Variants of a minibinder against fibroblast growth factor

Target, fibroblast growth factor: MTERDFTAFALLSSTTDNRDTKHNSLIKLHCRNGGFHLRILPSGTVDASRQDNDINTLLKVKAVKAGVVAIRGHETGLYLAMDKCGRLYGTAVLNEECFFIEKMEENHYNTYRSQRYQDNGDWFVGIRKNGRTKDGSRTHKGQNAVYFLPIPVDGSVQ

Starting binder, the first parent sequence: SIPKILHQATRNLMVAVIKNPGGHEEIVDELLRLVEAARKFLKSLFKTAKEKGVEISPEEKRRLEKAVNNLEDTYRELKNQ

Here is the predicted structure of the unmutated complex.
Amino acid sequence: MTERDFTAFALLSSTTDNRDTKHNSLIKLHCRNGGFHLRILPSGTVDASRQDNDINTLLKVKAVKAGVVAIRGHETGLYLAMDKCGRLYGTAVLNEECFFIEKMEENHYNTYRSQRYQDNGDWFVGIRKNGRTKDGSRTHKGQNAVYFLPIPVDGSVQ
Amino acid sequence: SIPKILHQATRNLMVAVIKNPGGHEEIVDELLRLVEAARKFLKSLFKTAKEKGVEISPEEKRRLEKAVNNLEDTYRELKNQ
Repeated sequence: MTERDFTAFALLSSTTDNRDTKHNSLIKLHCRNGGFHLRILPSGTVDASRQDNDINTLLKVKAVKAGVVAIRGHETGLYLAMDKCGRLYGTAVLNEECFFIEKMEENHYNTYRSQRYQDNGDWFVGIRKNGRTKDGSRTHKGQNAVYFLPIPVDGSVQ
Repeated sequence: SIPKILHQATRNLMVAVIKNPGGHEEIVDELLRLVEAARKFLKSLFKTAKEKGVEISPEEKRRLEKAVNNLEDTYRELKNQ
């Protein structure tokens, strides 16, 4: 079996065409912990939901530069942000606290860590196993809480 | 590269499982077939390299094996859902 033959087999075994859904696509961020989806409420509260039709889990991810994204709630227009204490919040005003370093990890999940506060360490966006957010200052690589899978949404919420 | 291809295929199947719970068993079976194909491919690659007197560096060998191990770990995770 050649590399080309294996490549063809791997691509045919994949049933989805979501290779380049980064810009202007609606997604949900599915956390490895408990299957929660990251949610940005109209109040600016950031939490999580397992309900597939929850409109506040619909997000748009916009590239700011190579490897850095801003994440915006589709319904409310609020940006995901992390404050100087590592707490997640939603804000209407795009600022440096809204910028996250997005990395595709070897376990096939993405991680999102604060660009603004990277001198404090690796402060990840995280959802605890009970569905509450985790303060970025208490996160580290290796915790299920920090692993997210972007799930493309085709414009209908079920 | 092989690790990148495996990564992309695995990610697409993970997404498919989450988007289509009714197709869970079929998608997990596809992932198992990918694991098996990847393992067979690595065996063939290492055998061919040995026959031609070409050394695959320990680092490259570890990277390839890790990619397949990560794929198999994902299979086990999804199978138990």

All structures and outcomes here are computational predictions about the binding interface, not measurements.

1. What is your best estimate: does the binder swap R11M strengthen, weaken or preserve binding? It weakens it, by this prediction. R11, in binder helix 1, lies against target M104 and L149 and forms hydrogen bonds to target N110 and the backbone of H108. Methionine offers a long nonpolar chain but cannot donate those bonds, which may be why the variant cannot be placed reliably on the target. The parent sequence keeps R11.

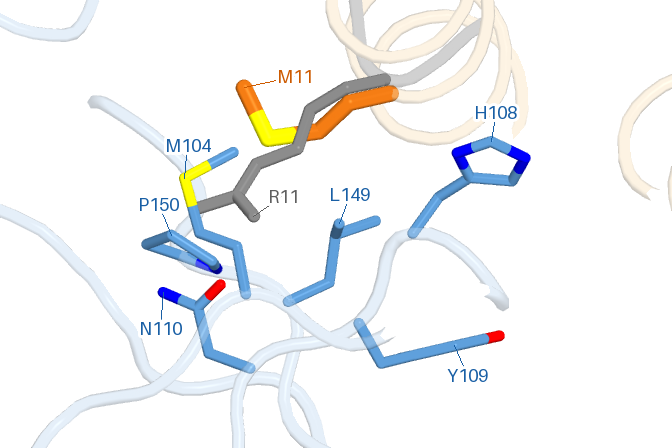
R11M near target M104, H108, N110 and L149, with the old side chain in gray, the new one in orange and target residues in blue. The close-ups each come from a single predicted structure, whose polar contacts are dashed; the discussion ignores those that don't recur across predictions.

2. Is it true that I5L would leave predicted binding unaffected? Yes, essentially unaffected. Both isomers rest against target T7 from helix 1, so this contact seems indifferent to where the side chain branches. Elsewhere, binder A37 gains a contact with target M1, while binder I2 loses one with target E3. The swap is not carried forward.

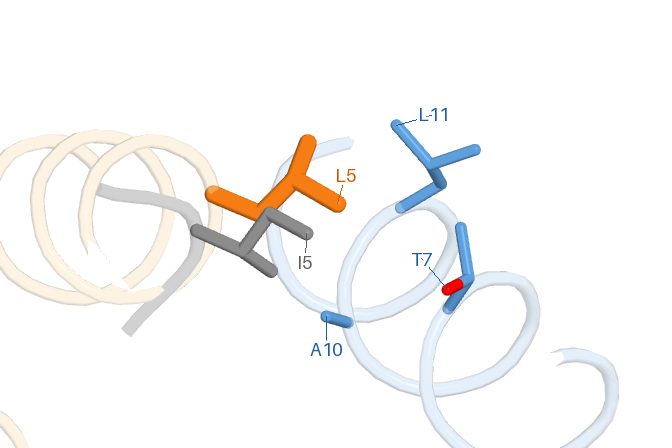
I5L beside target T7, A10 and L11.

3. Would you keep the E77Q variant or drop it? Either way; computed binding hardly shifts. E77, in helix 3, makes a salt bridge with target R32 and a hydrogen bond to target Y109. Neutral glutamine gives up both but forms a hydrogen bond to R32, which suggests that a polar partner is enough here. The parent sequence retains E77.

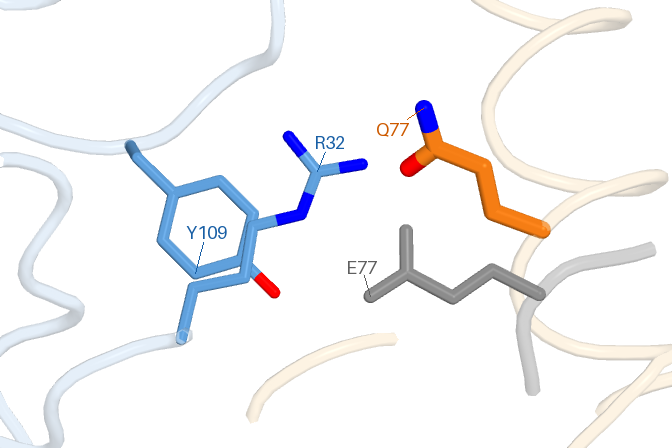
E77Q with target R32 and Y109.

4. Would you estimate that S1R and A37S together strengthen, weaken or preserve binding? They weaken it, by this estimate. Binder S1, at the chain's tip, has no lasting target contact, whereas A37 in helix 2 touches target F9. The variant has no dependable bound arrangement. A hydroxyl may be unwelcome beside that aromatic ring, but the new arginine could also be responsible. Neither swap is kept.

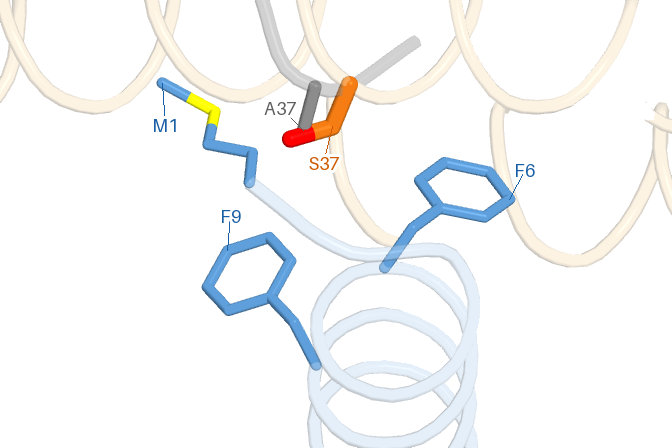
A37S near target M1, F6 and F9.

5. Is it true that K66I would make no difference to modelled binding? Yes, it stays about the same. K66, in helix 3, forms a salt bridge with target E106, a loop residue that isoleucine only grazes. The ion pair apparently adds little, as often happens when water competes for the charges. The parent sequence is unchanged.

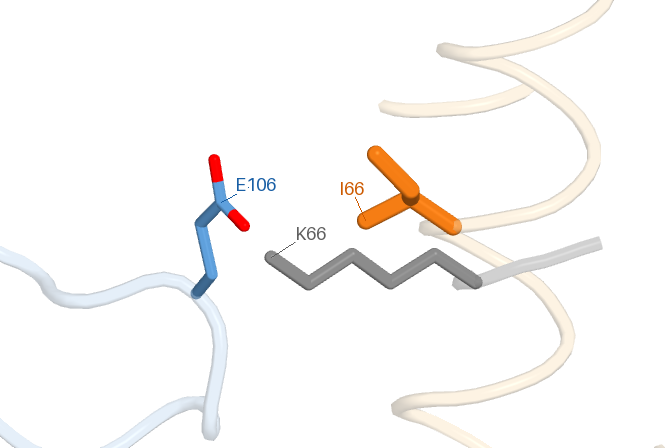
K66I beside target E106.

6. Would you keep or drop a variant with L6Y and L13F? Either way; predicted binding holds level. Both sit in helix 1. L6 contacts target F6, and tyrosine reaches target F9 as well. L13 only brushes target S13, while phenylalanine meets target M1. The binder also sits differently on the target, so the larger rings may be trading one fit for a comparable one. Both leucines stay.

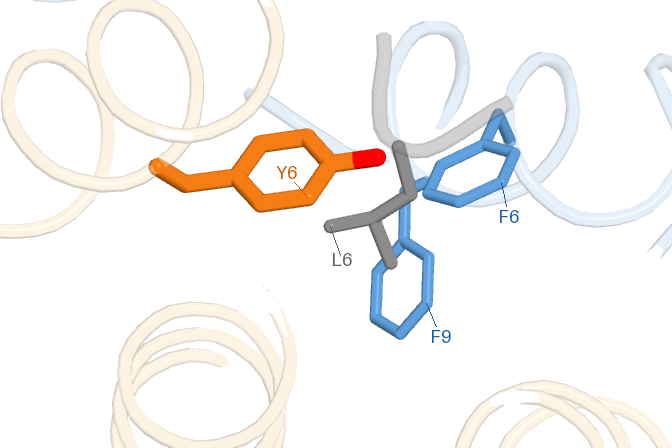
L6Y with target F6 and F9, the old binder superimposed on the new pose.

7. What is your best estimate for S1D: stronger, weaker or preserved binding? Preserved, by this estimate. Neither serine nor aspartate holds a steady contact with the target from the binder's first position, so the added negative charge probably has little to act on. S1 remains.

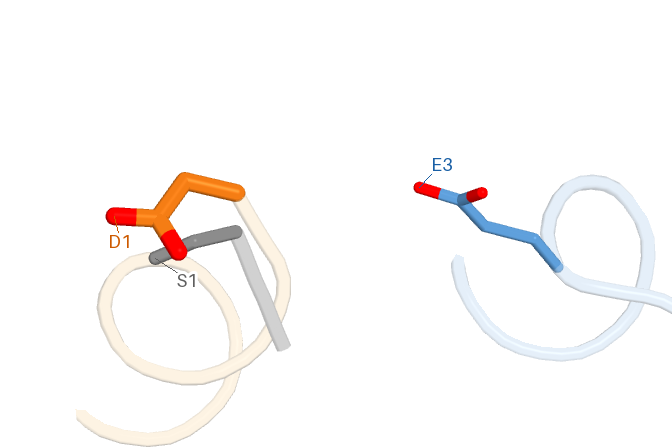
S1D shown with target E3.

8. Is it true that E30Q would leave predicted binding unaffected? No, binding is predicted to rise. E30, in helix 2, lightly touches target S13 and T15, and glutamine just skims S13. These faint contacts do not explain the gain, though a neutral amide may be easier than a charge to shield from water at the interface's edge. This variant becomes the parent sequence.

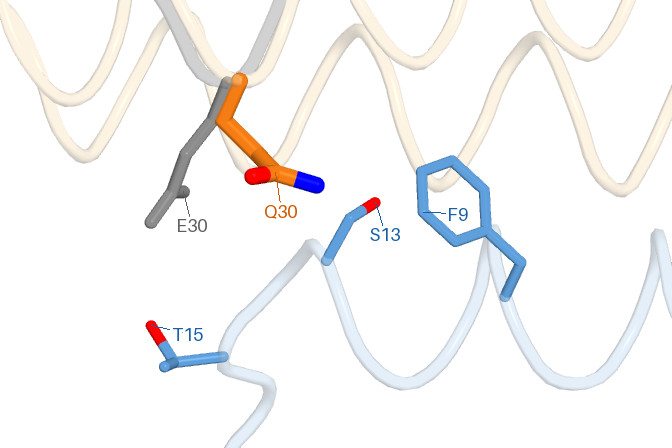
E30Q near target F9, S13 and T15.

9. Would you keep the I2R variant or drop it? Drop it; predicted binding suffers badly. I2, at the start of helix 1, lies against target E3 and F6, and with arginine no convincing placement emerges. Although arginine could in principle pair with E3, the likelier reading is that the ring of F6 needs a hydrophobic neighbor here.

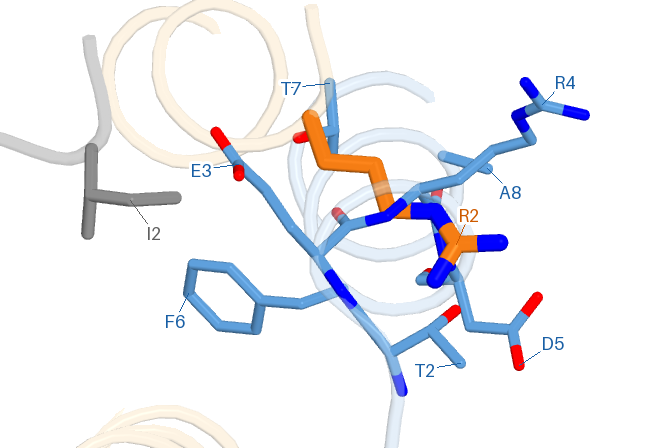
I2R superimposed on the earlier design's pose, with target residues T2 through A8.

10. Would you estimate that I18V strengthens, weakens or preserves binding? It strengthens it greatly, by this estimate. Valine is one carbon smaller, yet keeps the contacts from helix 1 to target strand residues H30 and I151. Elsewhere, binder T74 replaces binder H7 as a hydrogen-bond partner of target H108, and binder N70 loses its bond to the backbone of target E106. The smaller side chain may let the helices settle more comfortably. I18V joins E30Q in the parent sequence.

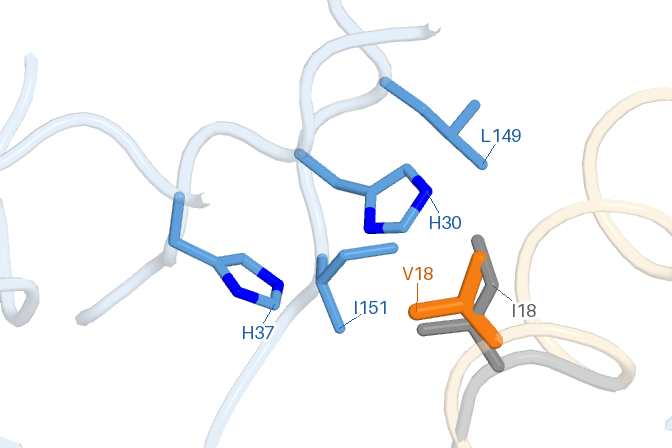
I18V among target H30, H37, L149 and I151.

11. Is it true that I2F with L71A would leave computed binding unchanged? No, it would rise. Phenylalanine keeps position 2's contact with target F6 but not E3, and position 71, in helix 3, only grazes target H108 before and after. Binder R11 also loses its contact with target L149. An aromatic pairing or reduced bulk in helix 3 could help, but their effects cannot be separated. Both swaps enter the parent sequence.

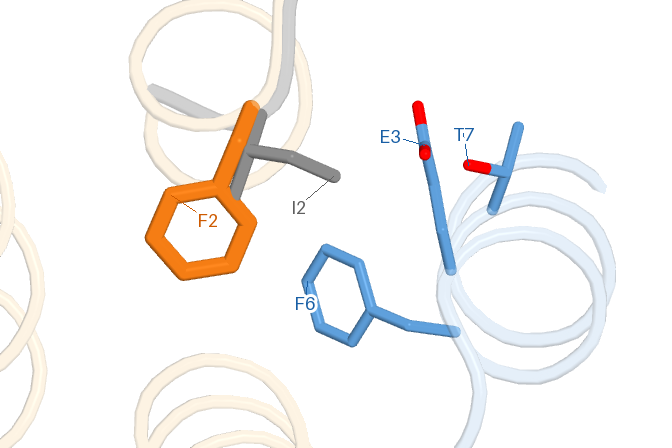
I2F beside target E3, F6 and T7.

12. Would you keep the F2W variant or drop it? Either way; modelled binding barely moves. Tryptophan touches target E3 as well as F6, while binder I5 reaches target L11 and binder H7 reaches target E106. The added contacts bring no clear benefit, perhaps because phenylalanine already covers the useful nonpolar surface. F2 stays.

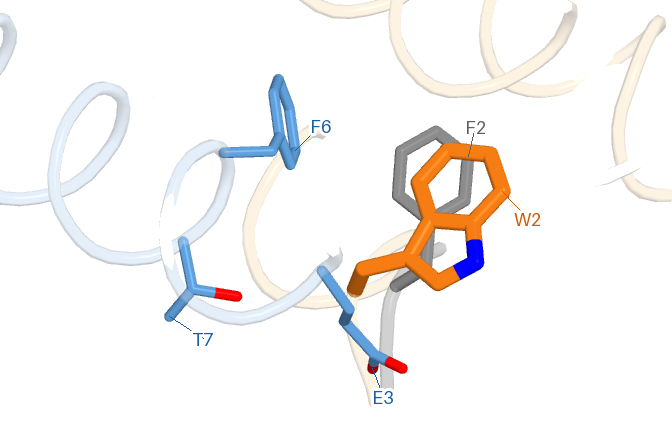
F2W beside target E3, F6 and T7.

13. What is your best estimate: does T10V strengthen, weaken or preserve binding? It preserves it, by this prediction. Threonine and valine have similar shapes, and both lean on target H108 from helix 1, suggesting that shape matters more here than the hydroxyl. Binder A9 loses its contact with target A10 at no evident cost. The parent sequence keeps T10.

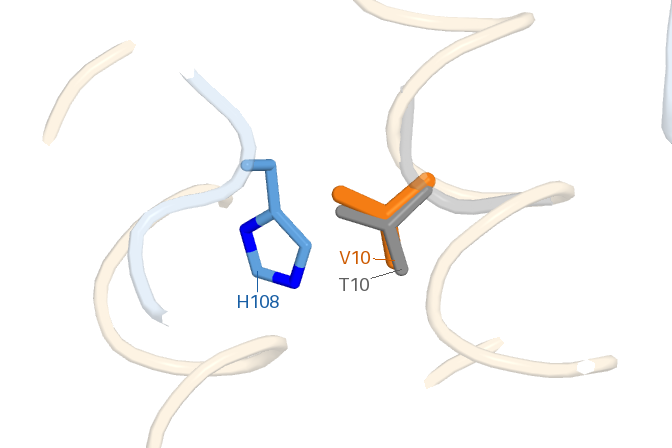
T10V next to target H108.

14. Is it true that A71I would leave predicted binding unaffected? No, it would drop sharply. Both residues make only glancing contact with target H108, so the interface contacts do not account for the loss. Since the equally large leucine occupies this position in earlier parent sequences, size alone seems an incomplete explanation; isoleucine's branch next to the backbone may disturb helix 3 or its packing. A71 stays.

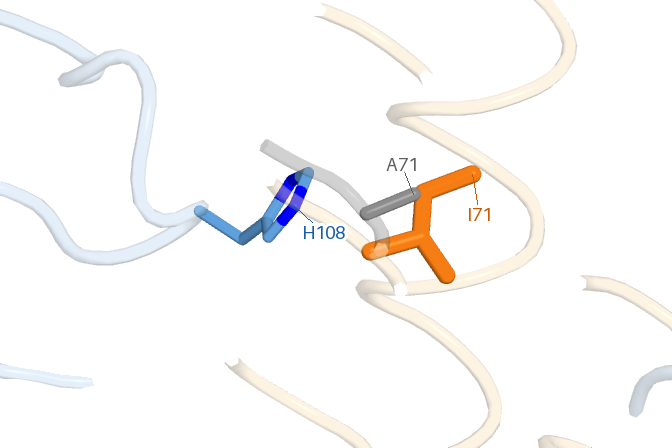
A71I shown with target H108.

15. Would you keep the F41Q variant or drop it? Either way; expected binding is much the same. F41, in helix 2, spreads over target M1, T2, E3 and F6. Glutamine still touches E3 and F6 and adds a hydrogen bond to the E3 backbone, which may compensate for the missing ring. The parent sequence retains F41.

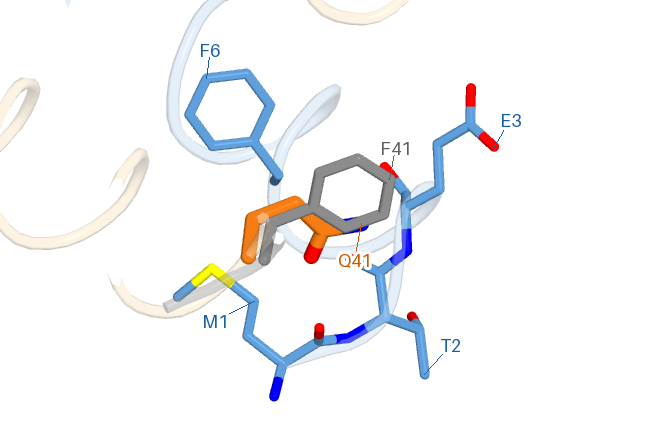
F41Q with target M1, T2, E3 and F6.

16. Would you estimate that N70Y with A71N strengthens, weakens or preserves binding? The pair weakens it, by this estimate. In helix 3, N70 only brushes target E106 and H108, whereas tyrosine lies against E106 and hydrogen-bonds to it. Position 71 still scarcely reaches H108. Binder R11 regains target L149, and the hydrogen bond to H108 moves from binder T74 back to H7. This may reflect a less favorable seating, though neither swap can be singled out. Both are discarded.

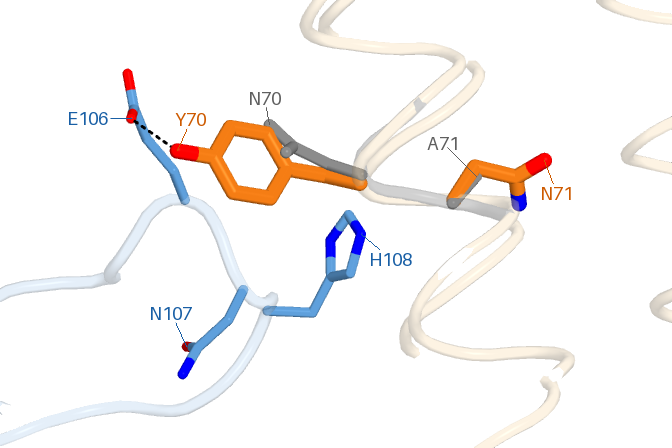
N70Y and A71N near target E106, N107 and H108.

17. Is it true that I5V would leave computed binding unaffected? Yes, essentially so. From helix 1, valine touches target F6 and T7 just as isoleucine does, so the extra carbon appears dispensable. As with leucine, a similar aliphatic side chain serves about equally well. The parent sequence keeps I5.

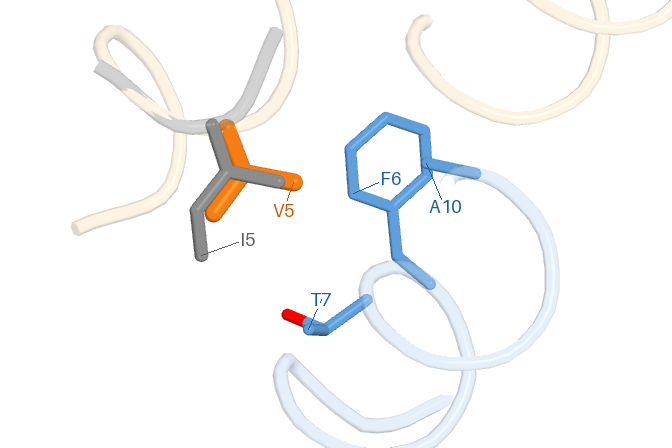
I5V beside target F6, T7 and A10.

The best design overall carries I2F, I18V, E30Q and L71A, and its predicted binding is far better than that of the starting binder.

Final sequence: SFPKILHQATRNLMVAVVKNPGGHEEIVDQLLRLVEAARKFLKSLFKTAKEKGVEISPEEKRRLEKAVNNAEDTYRELKNQ

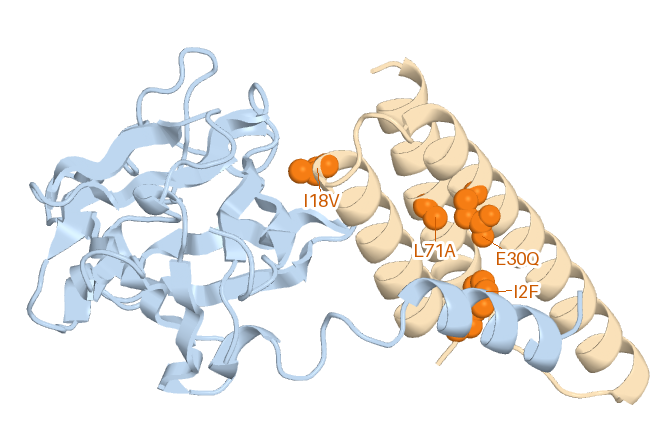
The final complex, with the target in pale blue, the binder in pale orange and side chains that differ from the start as orange spheres.

The predictions favor a binder that covers two largely hydrophobic patches. One is the target's N-terminal helix, where binder positions 2, 5, 6, 34, 37, 38 and 41 gather around target F6. Position 2 suits a hydrophobic residue, with tryptophan offering nothing over phenylalanine. Position 5 accepts isoleucine, leucine or valine, and position 41 tolerates glutamine. The other patch includes target strand residues H30, L149 and I151, covered by binder M14, V15 and V18, with valine strongly preferred to isoleucine at 18.

Among polar contacts, the predictions favor arginine at binder position 11, bonded to target N110 and the H108 backbone, and the best design also bonds binder T74 to H108. The salt bridges from binder K66 and E77 each appear dispensable. Positions that scarcely reach the target matter too: glutamine is favored over glutamate at 30, and alanine strongly over isoleucine at 71. The binder swaps to avoid are I2R and A71I above all, followed by R11M and the pairs S1R with A37S and N70Y with A71N.